The site on this target, a RelE/ParE family toxin from Flavobacteriaceae, posed a problem of mixed chemistry. Its helices and strands placed leucines and aromatic rings among acidic and basic side chains. A binder had to cover the greasy parts without burying a charge that had no partner.

Target sequence: MVEVVWRKLALKQLNEAYTFIKKDSLPAAEKVRDEIFDKAEALKLNPEIYPIDKYRKDNDGSVRAFEVYHYRIAYQITKSQIRILIVRHSKREPFKY

Starting minibinder: DEEISLSEAAREFAERLARRTGRSVESASEADYAALVSSQPEDVIRDVLAELKPSVPAFAFYSFLRRIKRKSGVDIDPDAVVDAVFDAE

Predicted structure:
């Protein structure tokens, strides 16, 4: 069974996204936050459902990403874990990492 | 320290709640967690969150408590509870 773990950086970035959206709409911020958590947990069932992340430097195929609203969530698949790496606004994603 | 298992954080939270009522967490099922949370006063929930605050960011607890509320219908406001703990300091 695979375990989902979050880098503290990714959780901090999610909180920043939530806080930004909340300025316009608390219900929208809650919806985006909850959908991101729900989609990350669901990766246990199908880790390879989303495409390989083209912005990850030297990606050996283990780092994939999905989008919720305007945010890109990158994660790494290992033998025992799904590691949530970053949460970033997708319009800023031409930067490689 | 750099990574957090949300399932482990939820289990530690549930175990601390259970100890305050003399109960034990028999399984890692959502039904057991929901029953436990729904049986607690909000101030007890806040006290346990405060004990875990140094090791688990607020955002992890929002998702956990929201899921419990959705599944069980327990009368809590997860955002208000977590904010009260993390903003009081």
């Amino acid at each position: 069974m695979v375990e989902v773990v979050w880098r503290k950086l990714a959780l901090k970035q999610l909180n920043e996204a939530y806080t930004f959206i909340k300025k316009d709409s608390l219900p929208a911020a809650e919806k985006v936050r909850d959908e991101i958590f729900d989609k990350a947990e669901a990766l246990k069932l199908n880790p390879e459902i989303y495409p390989i992340d083209k912005y990850r430097k030297d990606n050996d195929g283990s780092v994939r990403a999905f989008e919720v609203y305007h945010y890109r969530i990158a994660y790494q698949i290992t033998k025992s874990q799904i590691r949530i790496l970053i949460v970033r606004h997708s319009k800023r994603e031409p930067f490689k990492y | 320290d750099e990574e957090i298992s949300l399932s482990e954080a939820a289990r530690e939270f549930a175990e601390r709640l259970a100890r305050r009522t003399g109960r034990s967490v028999e399984s890692a099922s959502e039904a057991d967690y929901a029953a436990l949370v729904s049986s607690q006063p909000e101030d007890v929930i806040r006290d346990v969150l405060a004990e875990l605050k140094p090791s688990v960011p607020a955002f992890a607890f929002y998702s956990f408590l929201r899921r419990i509320k959705r599944k069980s219908g327990v009368d809590i406001d997860p955002d208000a509870v977590v904010d009260a703990v993390f903003d009081a300091e």

The structures and outcomes below all came from a prediction model, and no binding was measured. The starting design, which the model could not place confidently on the target, served as the first running best.

## Design 1: Y62K

Substituting Y62K in the binder's fourth helix left predicted binding about the same. The model found no reliable pose with either tyrosine or lysine, so there were no contacts to compare. The starting design remained the running best.

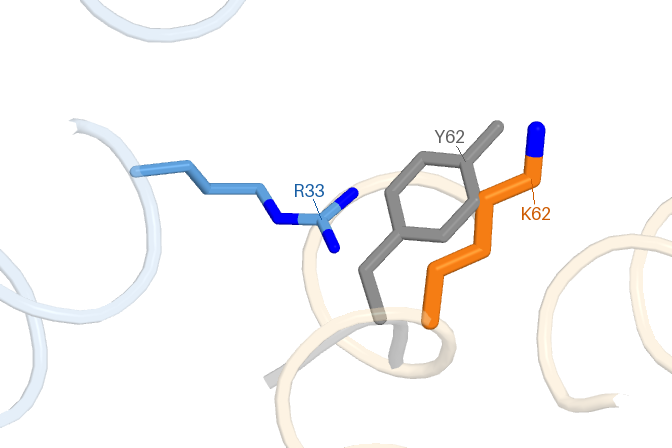
Y62K near target R33, with the old side chain in gray, the new one in orange and the target in blue. Only one of the repeated predictions is pictured each time, with dashes for its possible hydrogen bonds; a bond that most other predictions lack is treated as absent in the text.

## Design 2: F59Q

With F59Q, in the same helix, the design was far more likely to bind, by the model. A confident pose appeared, in which Q59 lay against target N15 and hydrogen-bonded to it and to target R33. A flexible, neutral side chain probably fitted this partly polar spot better than a rigid ring. This became the running best.

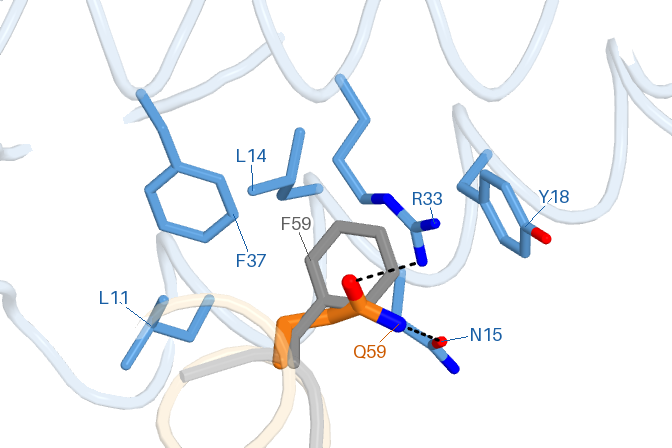
F59Q among target L11, L14, N15, Y18, R33 and F37.

## Design 3: S63G

S63G, also in helix 4, weakened predicted binding. Serine had rested against target F37, which glycine hardly reached. Near the binder's N-terminus, S5 gained contact with target E3 and L6 lost target W6. Glycine may have cost both packing and helix stability, and it was not kept.

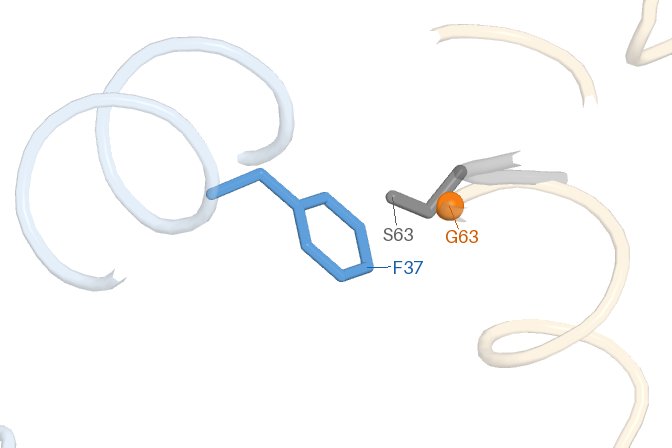
S63G beside target F37.

## Design 4: L6F

Predicted binding was far weaker with L6F in the binder's first helix. Phenylalanine touched target W6 just as leucine had, and binder I4 even gained contact with target L11, so the contacts did not explain the drop. The larger ring may have been hard to accommodate. Leucine stayed.

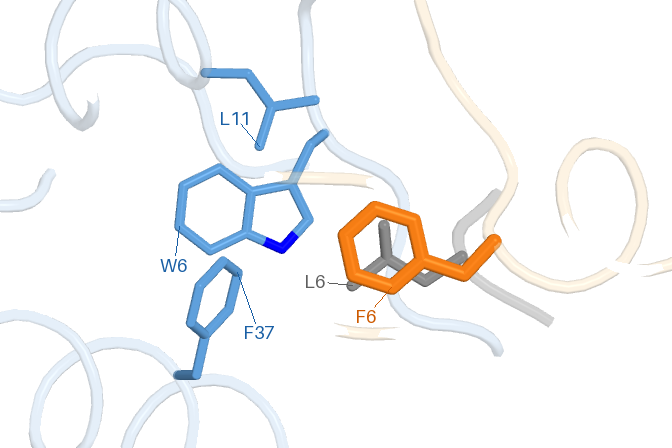
L6F with target W6, L11 and F37.

## Design 5: Q59R

Q59R made the design far less likely to bind, by the model. The confident pose vanished, along with the hydrogen bonds to target N15 and R33. Arginine would have brought a positive charge close to target R33 and a cluster of hydrophobic residues, a plausible source of trouble. Glutamine was retained.

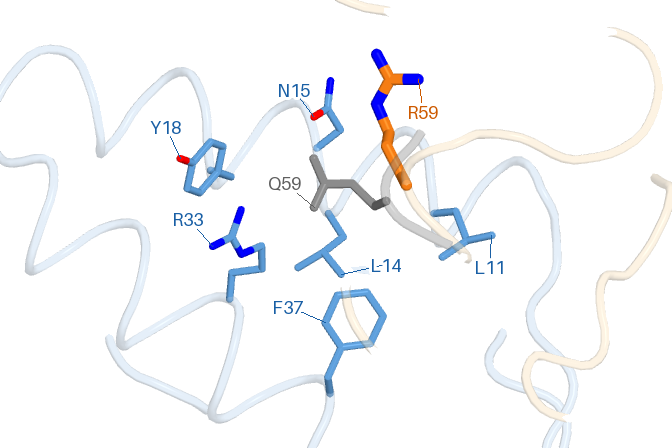
Q59R among target L11, L14, N15, Y18, R33 and F37.

## Design 6: E2D

E2D, in the binder's N-terminal loop, made little difference to predicted binding. The shorter aspartate gave up glutamate's salt bridge and packing with target K8 but kept the hydrogen bond between their backbones. That suggested the side chain added little here. The running best was unchanged.

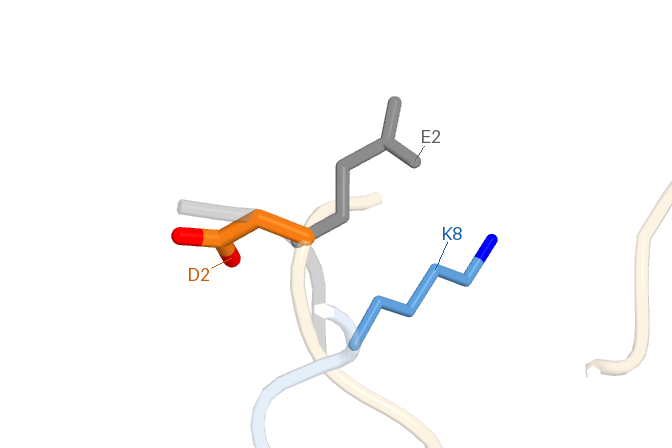
E2D beside target K8.

## Design 7: R67P

R67P in helix 4 gave weaker predicted binding. Arginine had formed a salt bridge with target E41, whereas proline made no lasting contact. Nearby, binder R66 moved its packing from target D34 to F37, K69 paired with target D34, and Q59 reached target L14. These gains apparently did not offset the lost charge pair or proline's tendency to disrupt a helix, and R67 stayed.

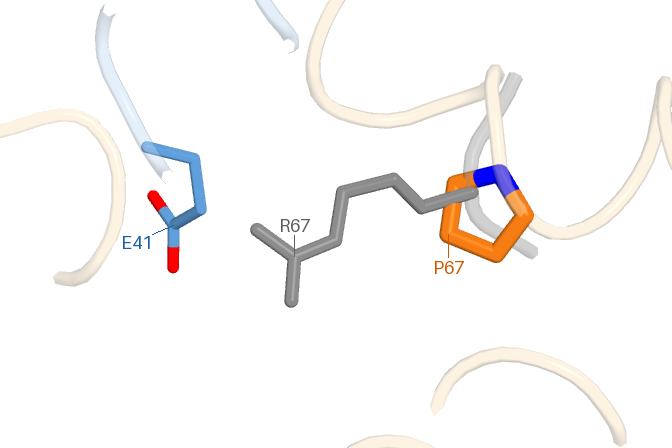
R67P beside target E41.

## Design 8: A60M

The A60M substitution in helix 4 strengthened predicted binding. Alanine had only grazed target L11, while methionine reached both L11 and W6, probably filling hydrophobic space that had been left open. Binder L6 lost its contact with target W6, but the N-terminal loop gained others: binder E3 met target V5, and binder S5 met target E3 and V5. The new running best carried F59Q and A60M.

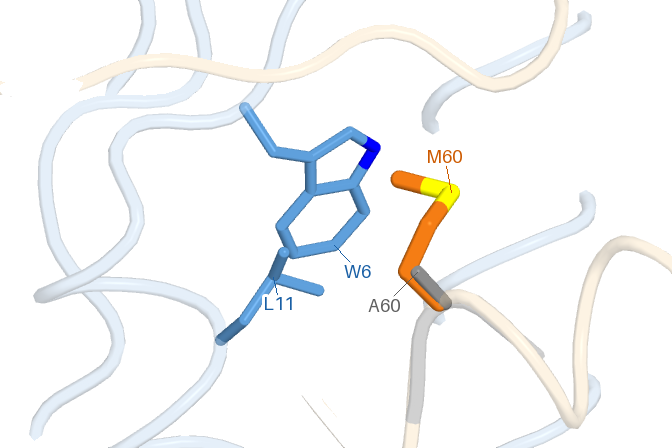
A60M with target W6 and L11.

## Design 9: E2D with M60 in place

Tried on the updated running best, E2D again left predicted binding essentially level. As before, the side-chain contacts with target K8 disappeared and the backbone hydrogen bond survived. Glutamate was kept.

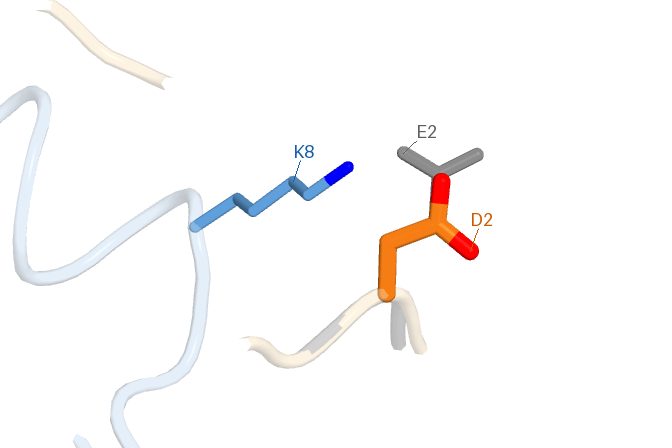
E2D next to target K8.

## Design 10: S7K

With S7K in helix 1, the design was about as likely to bind, by the model. Serine and lysine both only brushed target E3, so the added positive charge formed no salt bridge. Elsewhere, binder R66 gained a hydrogen bond to the backbone of target D34. The substitution was not carried forward.

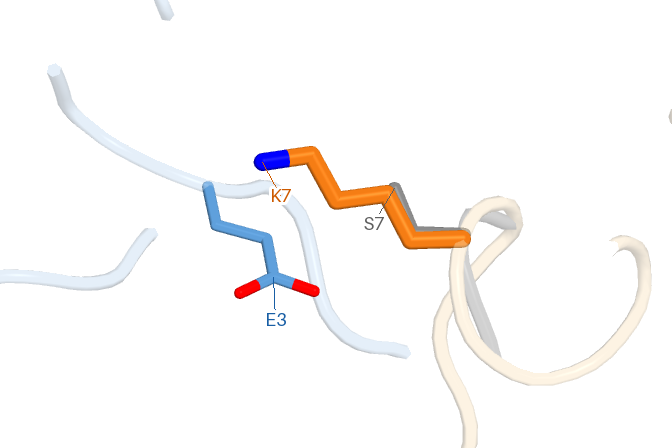
S7K near target E3.

## Design 11: Q59M

Predicted binding held steady with Q59M. Methionine lost glutamine's hydrogen bonds to target N15 and R33 but packed more widely, adding target L11, Y18, R33 and F37 to L14 and N15. Binder Y62 picked up a hydrogen bond to target R33.

Packing could apparently stand in for polar contacts here. Glutamine and methionine are both flexible and uncharged, which may be what separated them from phenylalanine and arginine. Q59 remained in the running best.

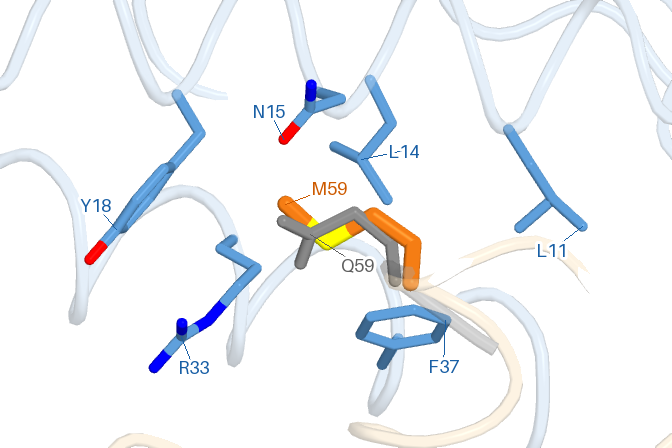
Q59M among target L11, L14, N15, Y18, R33 and F37.

## Design 12: D79T

D79T, in the binder's fifth helix, made the design more likely to bind, by the model. Aspartate had formed a salt bridge with target R33 but also sat near the negative charge of target E30. Threonine hydrogen-bonded to both and packed against E30. A neutral hydroxyl can donate and accept hydrogen bonds, which probably suited these oppositely charged neighbors.

Binder Q59 also gained contact with target F37 and binder D83 hydrogen-bonded to target Y18, although binder D77 now lay near the like charge of target E30. D79T joined F59Q and A60M in the running best.

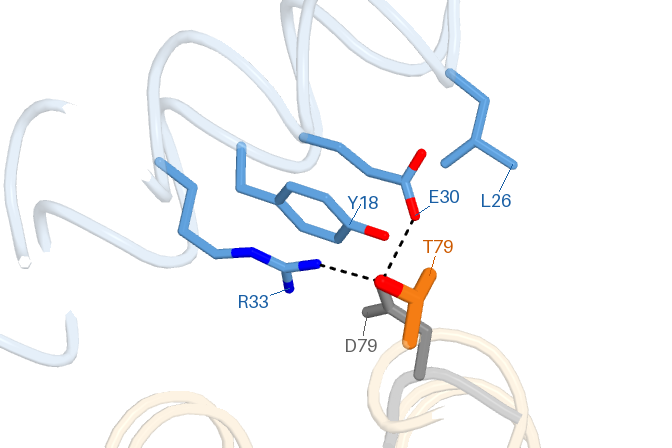
D79T with target Y18, L26, E30 and R33.

## Design 13: E89Q

E89Q, at the binder's C-terminus, had no clear effect on predicted binding. Neither residue made a stable contact with the target, so the charge seemed unimportant there. The running best stood.

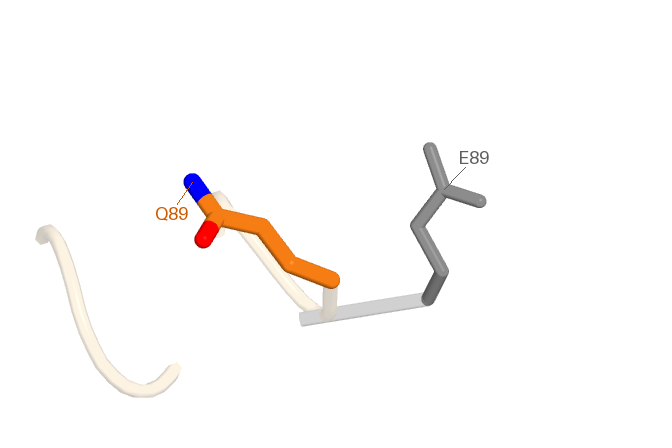
E89Q, with the old binder laid onto the new pose and no target residue close enough to draw.

## Design 14: D43S

After D43S in the binder's third helix, predicted binding was much the same. This position lay off the interface with either side chain, and aspartate stayed.

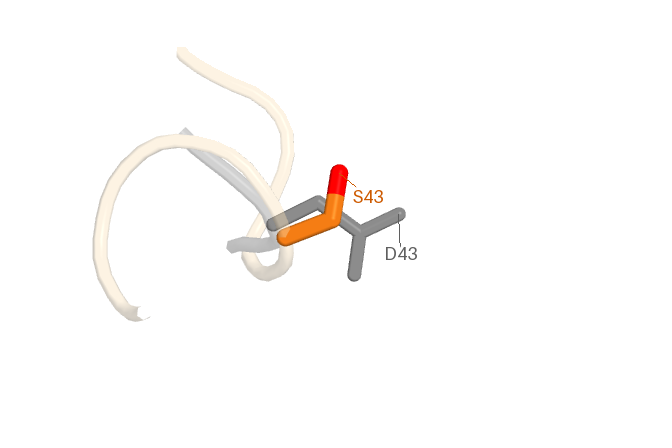
D43S, with no target residue close enough to draw.

## Design 15: A88G

A88G in the C-terminal loop left the design about equally likely to bind, by the model. Alanine had no persistent target contact to lose, and glycine gained none. It was not adopted.

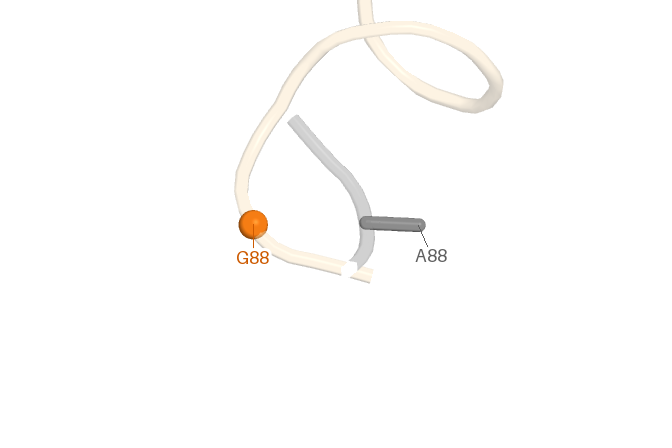
A88G, with no target residue near enough to be shown.

## Design 16: E3R

Reversing a charge in the binder's N-terminal loop with E3R barely moved predicted binding. Glutamate had lain along target V5, W6 and R7 and formed a salt bridge with target R83. Arginine kept that packing and also touched R83, despite their like charges. The salt bridge therefore seemed dispensable, though the running best kept its glutamate.

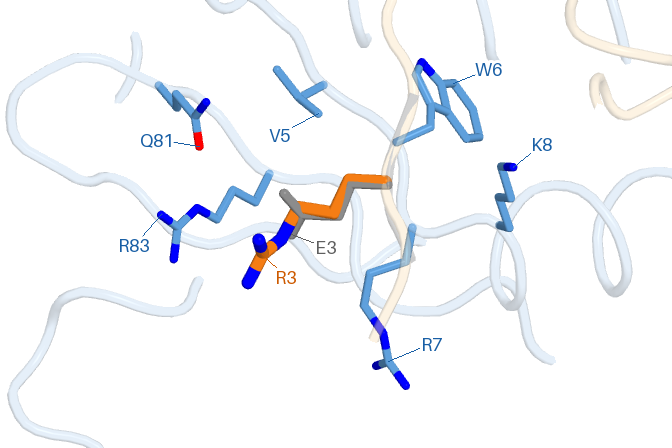
Binder E3R with target V5, W6, R7, K8, Q81 and R83.

## Design 17: E3Y

E3Y at the same binder position led to weaker predicted binding. Tyrosine packed against target V5, W6, R7 and R83 and made no salt bridge. Arginine had touched the same residues without a penalty, so the contacts alone did not account for the result. The stiff ring may have fitted less comfortably, and it was set aside.

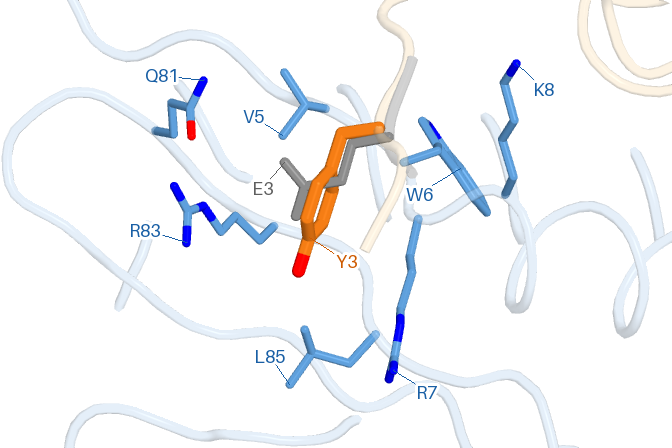
Binder E3Y with target V5, W6, R7, K8, Q81, R83 and L85.

## Design 18: E3A

Trimming the binder's side chain with E3A left predicted binding roughly unchanged. Alanine touched only target V5, and binder Q59 lost contact with target F37. Since even this small residue was tolerated, tyrosine's penalty more likely came from its ring than from the missing charge. Glutamate again stayed.

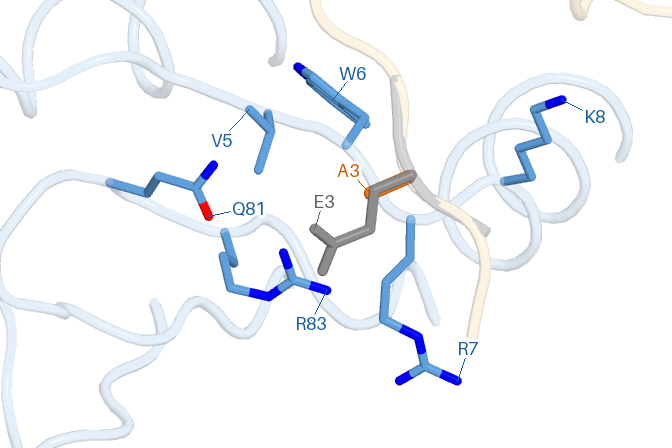
Binder E3A with target V5, W6, R7, K8, Q81 and R83.

## Design 19: R66N

R66N in helix 4 made predicted binding far weaker. Arginine had formed salt bridges with target D34 and D38, packed against D34 and hydrogen-bonded to its backbone. Asparagine managed only a hydrogen bond to D34.

The changes spread along the helix. Binder Y62 lost its hydrogen bond to target D34, and Q59 lost its hydrogen bond to target R33 and its contact with F37. Binder Q59, M60 and Y62 found new packing on target R33, F37 and Y18, respectively. A short, neutral side chain probably could not replace arginine's reach and charge at this acidic patch, so R66 was kept.

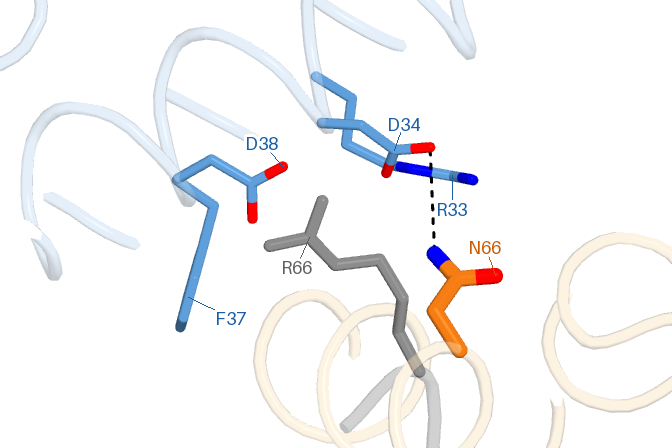
R66N with target R33, D34, F37 and D38.

## The final design

The best design overall was design 12, carrying F59Q, A60M and D79T. By the model, it was far more likely to bind than the start, and it had a confident interface.

Final sequence: DEEISLSEAAREFAERLARRTGRSVESASEADYAALVSSQPEDVIRDVLAELKPSVPAQMFYSFLRRIKRKSGVDIDPTAVVDAVFDAE

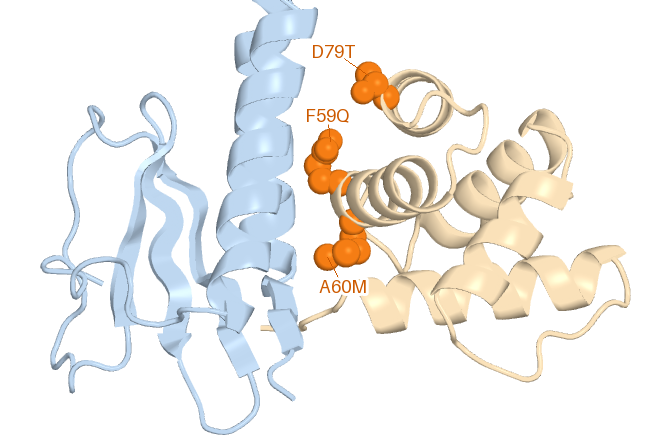
The final complex, with the target in pale blue, the binder in pale orange and the side chains that differ from the start as orange spheres.

## What this target wants

The predictions favored an interface centered on binder helix 4. Position 59 did best with a flexible, uncharged side chain, glutamine or methionine, near target L14, N15 and R33. Position 60 favored methionine's hydrophobic reach toward target W6 and L11, while Y62 and S63 covered target F37. Long, positive side chains suited the target's acidic stretch, with R66 meeting D34 and D38 and R67 meeting E41. Binder R70 also paired with target D38, though it was never varied.

On helix 5, the model preferred neutral threonine to aspartate at position 79, between target E30 and R33. Binder D83 and D87, both untested, paired with target K22. At the other end, binder E2 and I4 made backbone hydrogen bonds to target K8 and W6, and the salt bridges from binder positions 2 and 3 appeared optional. The substitutions tried at binder positions 7, 43, 88 and 89 mattered little.

The predictions argued against the aromatic rings tried at binder positions 3, 6 and 59, arginine at 59, glycine at 63 and proline at 67, and against trading the arginine at 66 for a short, neutral side chain.